# Mutating a nanobody against a lipocalin-like domain-containing protein

The target is a lipocalin-like domain-containing protein from Synechococcales: MGLSWLKPSAALLLSTALMGAGFPQPDAKRMVGTWVLTDNDNVPFNLILRSDGSSLTVIGKRHPDLGKPQRMTRNQLLETGSWQRWGNGIRSTYPDGWTDTIQIGPAGPVQWSWKPGSSLNGAPSNHGKAVQLNSLEMGWVGAYKLAPTQKEKTAYLAVLTSNGLAFNNIDQVADGSWSLRTNGSVLIKWTSGWRSLLQRPSTGIPSPGQRFAVQHWRPGVSLDAPASANRSGQRL

The starting nanobody, numbered sequentially rather than by an antibody scheme, is: QLQLVESGGGLVQAGGSLRLSCTASGSTDLMGWFRQGPGKEREFVAVIDLDDGKTYYVDSVKGRFTISRDNAKNTLYLQMNSLKSEDTAVYYCAAELKNEELRMYWGKGTRVTVSS

In silico complex, binder last:
């Protein structure tokens, strides 16, 4: 009678319960877009889910101190990943081994995140609310690569967050604020005193991979004066 | 890398004058002064474009502060006259390295305190 005391059906029932059998699954198309996720401390970050299965996060749980010298790394500005349906929501995974999820709960969407090496069956490393942005004015939220010029040989990154902050990885004082101009272009006012204008293409807010013109003005130079520098930007 | 070393900060009475200096370790296209007051964001004060010599000031310091450069010494100056208590801040030298754009290098700062 030793075989009846092994109950593999308990393990199978746990697996079945985790798959969420019998409940409608959310349409993956509805999950596409820009999300505001909060951590345990209500610090927001953005997760962008794309129809091609790619994902992008910008600025995580700890914003840099504004106006202080703090060189940003690429990985502090953004992470690129992939996402898929998972349980009653989605799972986004990254090369560094982090996992973010958006799960549809009784009181609305929530986020759970696990650090590398954690079991997804265990407690999350981080959790909070998830809110999908539905404002067209927030369509610029994301990450951008700025091309080298003849004078500045280094390409660099800039990110725009849903709370009106901007960050780059080229300056030691790497923060700023952004706002929309009346024509839908983005004006970034860097703490360094530089201003950057991300010009809206005639086709609308740039899609991933699309190039657009960027103008820069040195500290003190009027925006009505000729730009101090020009470069190509590309939405990531 | 570009290193910037500020000097000349200190305690001064309102209405007084102070001159800040900043030496740069390399060639620069732009140099300037920024400040951060207690509980405030860092703000632009004055810059000089080293290609054409043009200077720019924040409105609150126009007529009181003068930015200048000694090219032979690779040294930036800020002459601050008619100092006010609202000029109290840590003053930072900042520069753009030659052949770079948008990238600013920063000194550690020098404290200016204006007493009433």
């Amino acid at each position: 009678m030793g075989l009846s005391w092994l109950k593999p059906s308990a393990a199978l029932l746990l697996s079945t319960a985790l798959m969420g059998a019998g409940f409608p699954q959310p349409d993956a198309k509805r999950m596409v877009g820009t999300w505001v996720l909060t951590d345990n401390d209500n610090v927001p970050f953005n997760l962008i889910l794309r129809s091609d299965g790619s994902s992008l996060t910008v600025i995580g749980k700890r914003h840099p101190d504004l106006g202080k010298p703090q060189r940003m790394t690429r990985n502090q500005l953004l992470e690129t990943g992939s996402w898929q349906r998972w349980g009653n929501g989605i799972r986004s995974t990254y090369p560094d081994g982090w996992t973010d999820t958006i799960q549809i709960g009784p009181a609305g969407p929530v986020q759970w995140s696990w650090k590398p090496g954690s079991s997804l069956n265990g407690a999350p490393s981080n959790h909070g609310k998830a809110v999908q942005l539905n404002s067209l004015e927030m369509g610029w939220v994301g990450a951008y690569k700025l091309a080298p010029t003849q004078k500045e040989k280094t390409a660099y990154l800039a990110v725009l967050t849903s709370n009106g902050l901007a960050f780059n990885n080229i300056d030691q004082v790497a923060d700023g604020s952004w706002s929309l101009r009346t024509n839908g272009s983005v004006l970034i006012k860097w703490t360094s005193g530089w201003r950057s204008l991300l010009q809206r293409p005639s086709t609308g807010i740039p899609s991933p991979g699309q190039r657009f013109a960027v103008q820069h003005w040195r500290p003190g130079v009027s925006l009505d004066a000729p730009a101090s520098a020009n470069r190509s930007g590309q939405r990531l | 890398q570009l290193q910037l070393v500020e000097s000349g900060g200190g305690l001064v009475q309102a209405g007084g004058s102070l001159r800040l200096s900043c030496t740069a370790s390399g060639s620069t296209d732009l140099m300037g002064w920024f400040r951060q007051g207690p509980g405030k964001e860092r703000e632009f004060v004055a810059v000089i474009d080293l290609d054409d010599g043009k200077t720019y000031y924040v409105d609150s310091v126009k007529g009181r502060f003068t930015i200048s450069r000694d090219n032979a010494k690779n040294t930036l100056y800020l002459q601050m006259n008619s100092l006010k208590s609202e000029d109290t801040a840590v003053y930072y030298c900042a520069a753009e390295l030659k052949n770079e754009e948008l990238r600013m290098y920063w000194g550690k700062g020098t404290r200016v305190t204006v007493s009433s």

All structures and binding outcomes here are computed, not measured.

## Step 1: Y56D/E101Q

For Y56D/E101Q, predicted binding is much lower. In the parent sequence, binder Y56 rests against target G220 and V221, while binder E101 hydrogen-bonds to target T149 and pairs with R231. The variant cannot be placed reliably, so blaming the lost ring or charge is only an inference.

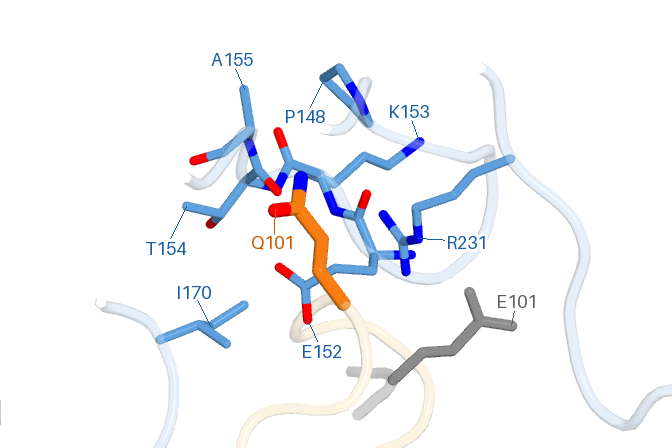
E101Q overlaid on the parent pose near target E152 and R231, with the old side chain gray, the new one orange and target residues blue. The close-ups each come from a single predicted structure, whose polar contacts are dashed; the text follows the consensus of the predictions, so the two can differ.

## Step 2: L30E/E96D/L102V

With L30E/E96D/L102V, the complex is expected to form far less readily. Binder L30 originally touches target R218, E96 pairs with target K151 and R218, and L102 occupies a pocket of target Y156, W194 and H216. No dependable pose emerges, but the shorter side chains may fall short of their partners.

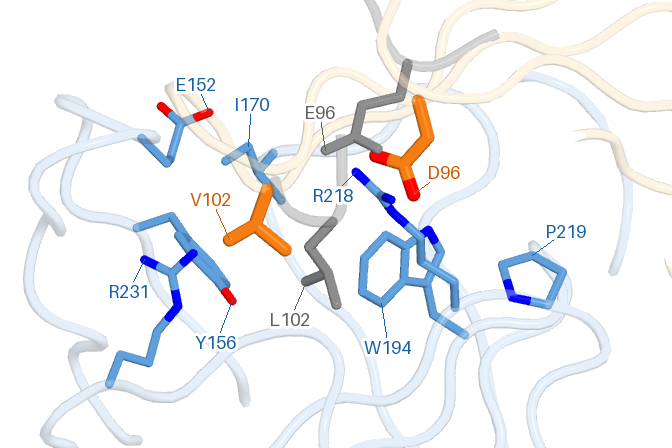
L102V and E96D overlaid on the parent pose near target Y156, W194 and R218.

## Step 3: R103W/M104Q

In modelled binding, R103W/M104Q is severely impaired. The parent's R103 forms a salt bridge with target E152 and a hydrogen bond with T154, while its M104 lies against target S192 and W194. The variant's placement is uncertain, though losing either the charge or the nonpolar packing could be costly.

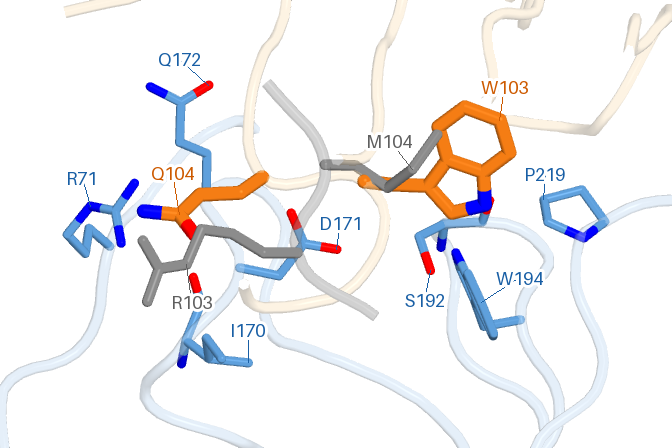
R103W and M104Q overlaid on the parent pose near target I170, S192 and W194.

## Step 4: D52G/L102M

Checked in silico, D52G/L102M looks like an upgrade and becomes the parent sequence. Binder position 52 has no lasting contact before or after. M102 retains target W194 and H216 and exchanges Y156 for W190, suggesting that flexible methionine fits the pocket differently. Binder E96 gains a hydrogen bond to target W194 but loses its salt bridge to K151, and binder D49 releases target R218.

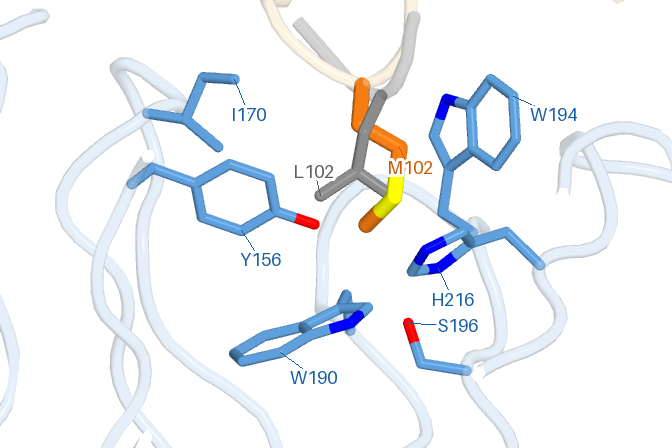
L102M among target Y156, W190, W194 and H216.

## Step 5: E96Q/K98P

The predicted effect of E96Q/K98P on binding is unfavorable. Neutral Q96 makes only a hydrogen bond to target R218, where glutamate has a salt bridge and also engages target W194. Position 98 merely grazes target K151 either way, but proline may reshape the loop, as binder R103 loses its bonds to target E152 and T154.

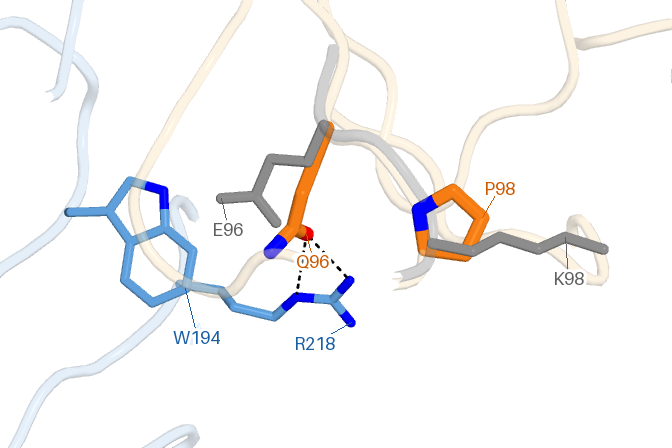
E96Q and K98P with target W194 and R218.

## Step 6: G53D/T55I/M102F

The computed effect of G53D/T55I/M102F on affinity is beneficial, and all three mutations carry forward. F102 keeps methionine's partners, adds target Y156 and I170, and hydrogen-bonds through its backbone to target W194. Its ring plausibly fills the aromatic pocket more fully. Binder positions 53 and 55 make no persistent contact, though indirect contributions remain possible.

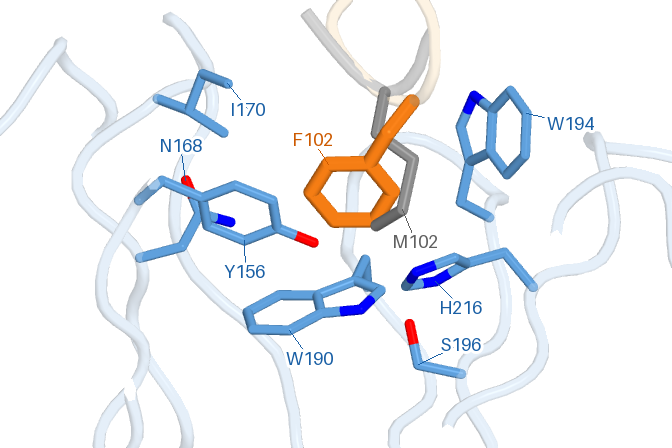
M102F among target Y156, I170, W190, W194 and H216.

## Step 7: E96D/F102W

For E96D/F102W, modelled binding falls sharply, and no reliable pose is found. Aspartate may strain the parent's salt bridge to target R218, while tryptophan may overfill the pocket where phenylalanine meets target W190 and W194.

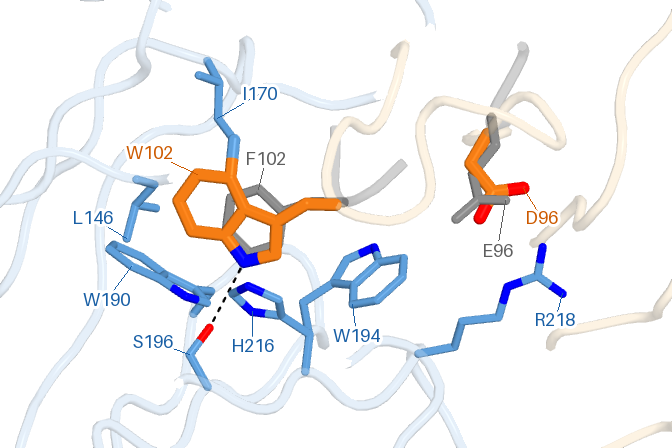
F102W and E96D with target W190, W194, H216 and R218.

## Step 8: L30I/E96D

With L30I/E96D, the complex is predicted to form much less readily. Both positions keep their interactions with target R218, so their own contacts do not explain the drop. Elsewhere, binder D29 loses its salt bridge to target K151, and binder F102 its backbone bond to target W194, hinting at shifted loops.

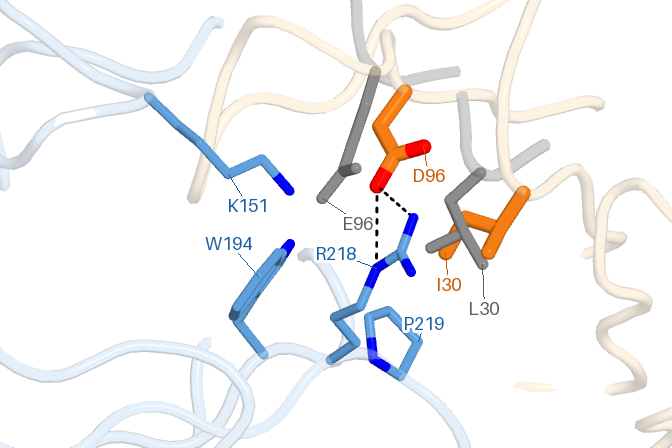
E96D and L30I with target K151, W194 and R218.

## Step 9: D49Y/F102Q

In predicted binding, D49Y/F102Q is improved, and it becomes the parent sequence. Whereas D49 has no stable partner, Y49 lies against target R218 and hydrogen-bonds to the P219 backbone. Q102 gives up target W190 but keeps the other packing partners and adds hydrogen bonds to target Y156, H216 and R231. The pocket's polar groups seem to suit an amide, although either mutation could drive the gain.

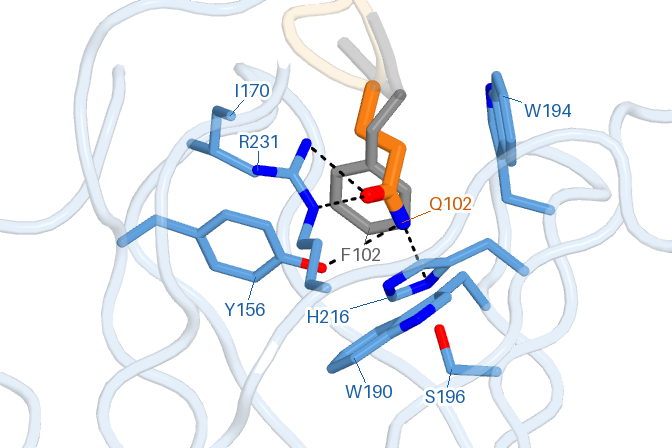
F102Q among target Y156, W194, H216 and R231.

## Step 10: E100D/E101D

In silico, E100D/E101D looks like a downgrade. Binder position 100 remains near the like charge of target E152. D101 keeps the hydrogen bond to target T149 and gains a salt bridge to K151, but loses the backbone hydrogen bond with E152. Since charge is conserved, side-chain length probably matters.

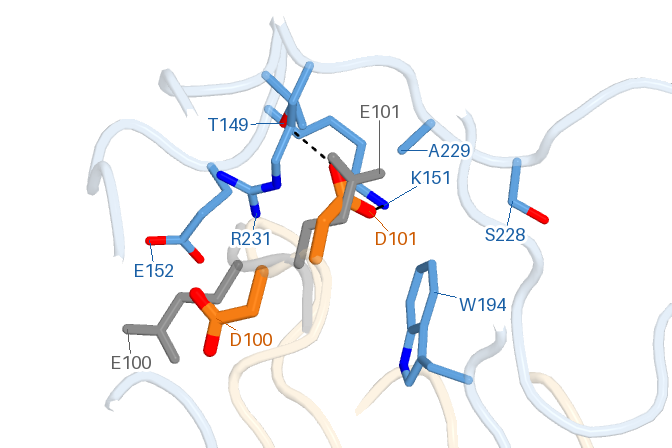
E101D and E100D with target T149, K151 and E152.

## Step 11: V47M/Y105E

The modelled effect of V47M/Y105E on binding is strongly unfavorable. In the parent, V47 touches target P219 and Y105 lies against target R71 and Q172. Without a trustworthy variant pose, crowding by methionine and loss of the tyrosine ring remain conjectures.

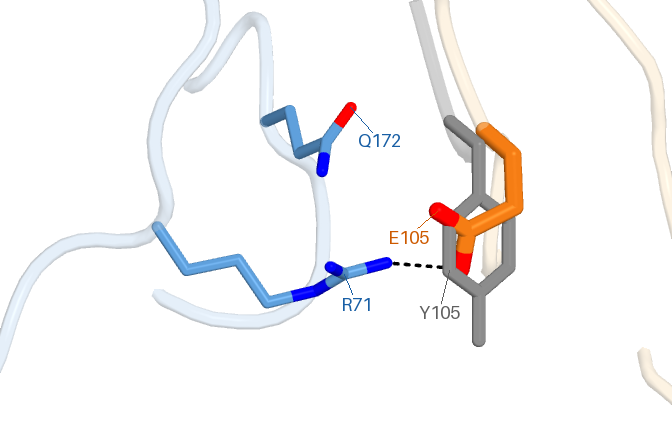
Y105E with target R71 and Q172.

## Step 12: Y49W/E101Y

The expected effect of Y49W/E101Y on affinity is highly detrimental, and the binding pose is unresolved. Tryptophan lacks the hydroxyl that Y49 can offer the target P219 backbone. Tyrosine may fit poorly where acidic E101 sits among target T149, K151 and R231.

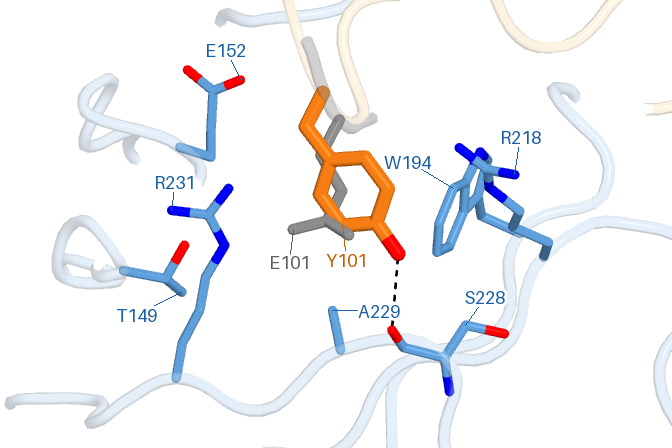
E101Y with target T149, W194 and R231.

## Step 13: E96T/R103K

For E96T/R103K, computed binding is far lower. T96 loses target W194 and R218. K103 stays near the positive target R71 but lacks arginine's bonds to target E152 and T154, suggesting that charge alone cannot replace the branched guanidinium group.

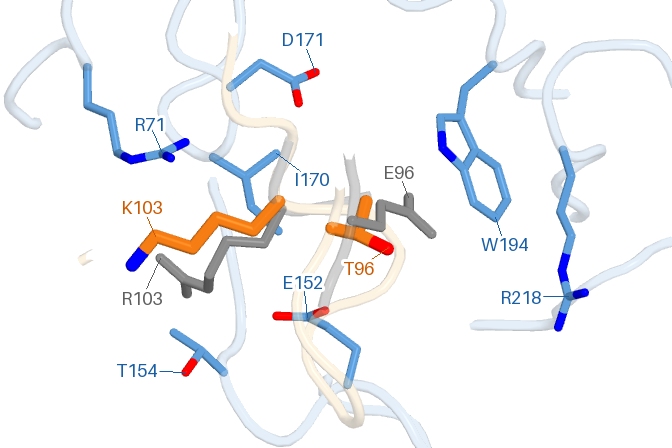
R103K and E96T with target R71, E152, T154 and R218.

## Step 14: Y56V/E101G

With Y56V/E101G, the complex is expected to form far less readily. The parent's Y56 covers target G220, and its E101 nestles against target K151, W194 and A229. The smaller replacements probably sacrifice this packing, though no convincing pose confirms it.

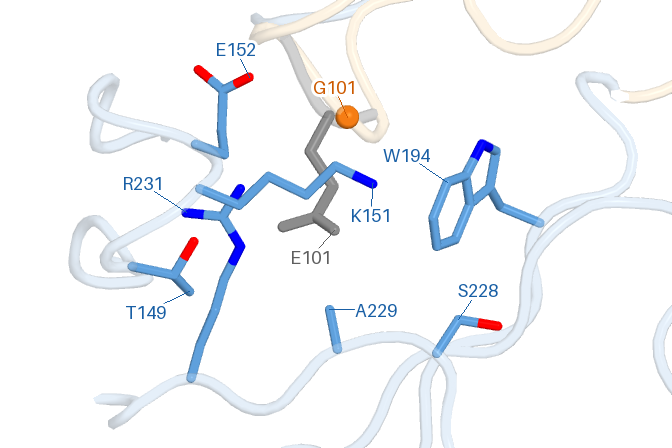
E101G with target T149, K151, W194 and A229.

## Step 15: E96Q/Q102M

In modelled binding, E96Q/Q102M is greatly impaired. Q96 again reduces the salt bridge with target R218 to a hydrogen bond. M102 still fills the pocket but forfeits the hydrogen bonds to target Y156, H216 and R231. Methionine accompanies a gain in step 4, but there it replaces leucine, which has no such bonds to lose.

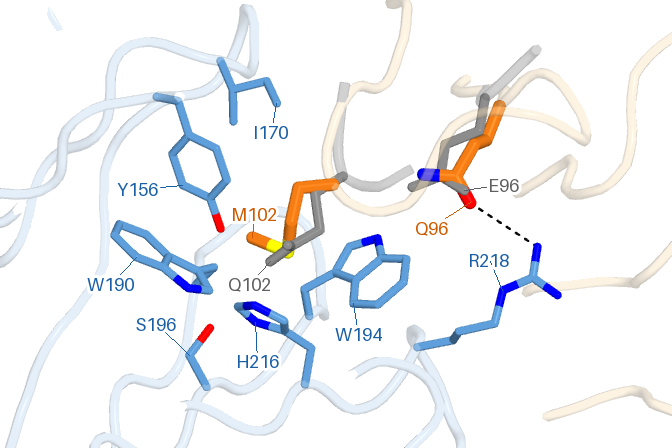
Q102M and E96Q with target Y156, H216 and R218.

## Step 16: E100I/Y105L

Checked computationally, E100I/Y105L looks like a major downgrade. Neither new residue holds a target contact. I100 removes a likely repulsion with target E152, but any benefit may be outweighed by losing the packing of binder Y105 against target R71 and Q172.

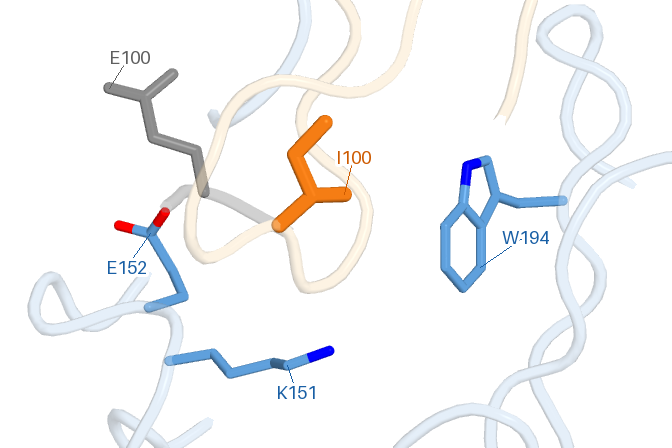
E100I with target K151, E152 and W194.

## Step 17: Y56W/Q102W/M104K

The predicted effect of Y56W/Q102W/M104K on binding is very unfavorable, with no credible pose to inspect. W56 adds bulk where tyrosine meets target G220, W102 replaces the pocket's hydrogen-bonding amide, and K104 brings charge where methionine touches target S192 and W194. Any of these could contribute.

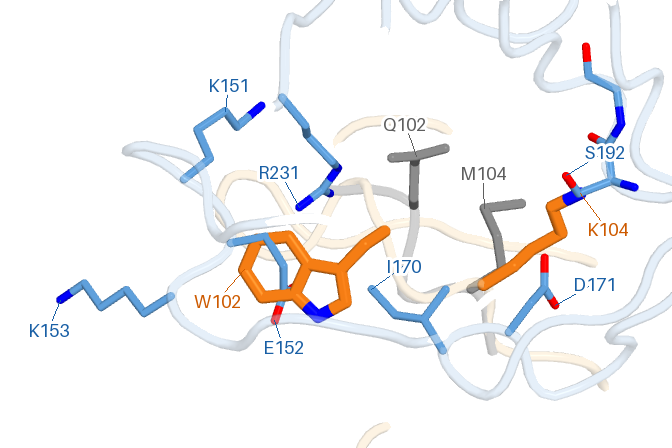
Q102W and M104K overlaid on the parent pose near target E152, I170 and S192.

## What this target wants from a binder

The best design comes from step 9 and carries D49Y/D52G/G53D/T55I/L102Q relative to the start. It is predicted to bind far better than the starting nanobody: QLQLVESGGGLVQAGGSLRLSCTASGSTDLMGWFRQGPGKEREFVAVIYLDGDKIYYVDSVKGRFTISRDNAKNTLYLQMNSLKSEDTAVYYCAAELKNEEQRMYWGKGTRVTVSS

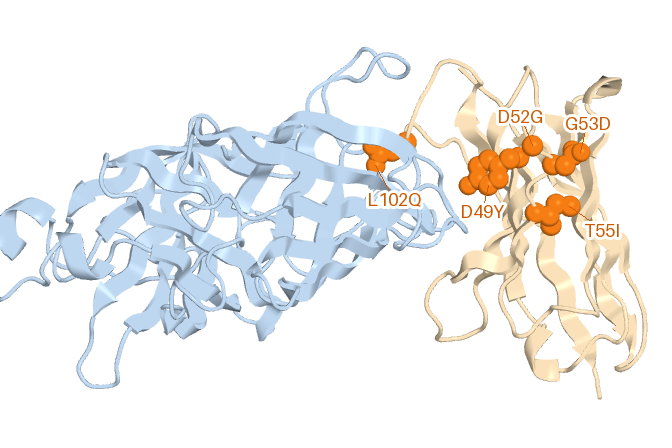
The final complex, with the target pale blue, the binder pale orange and side chains that differ from the start as orange spheres.

No step isolates a single mutation, so each positional preference is an inference. At binder position 102, the predictions favor glutamine, which both packs into the aromatic pocket and hydrogen-bonds to target Y156, H216 and R231. Methionine and phenylalanine also appear in improved designs, whereas valine and tryptophan appear only in much poorer ones.

Around that pocket, they favor full-length glutamates at binder positions 96 and 101, facing target R218 and K151 respectively, and arginine at 103, reaching target E152 and T154. They also favor keeping binder M104 against target W194, with tyrosines at binder positions 49, 56 and 105 covering target R218, G220 and R71. The changes to avoid, by these predictions, are shortening or neutralizing those glutamates, replacing R103, overfilling the pocket and removing the tyrosines.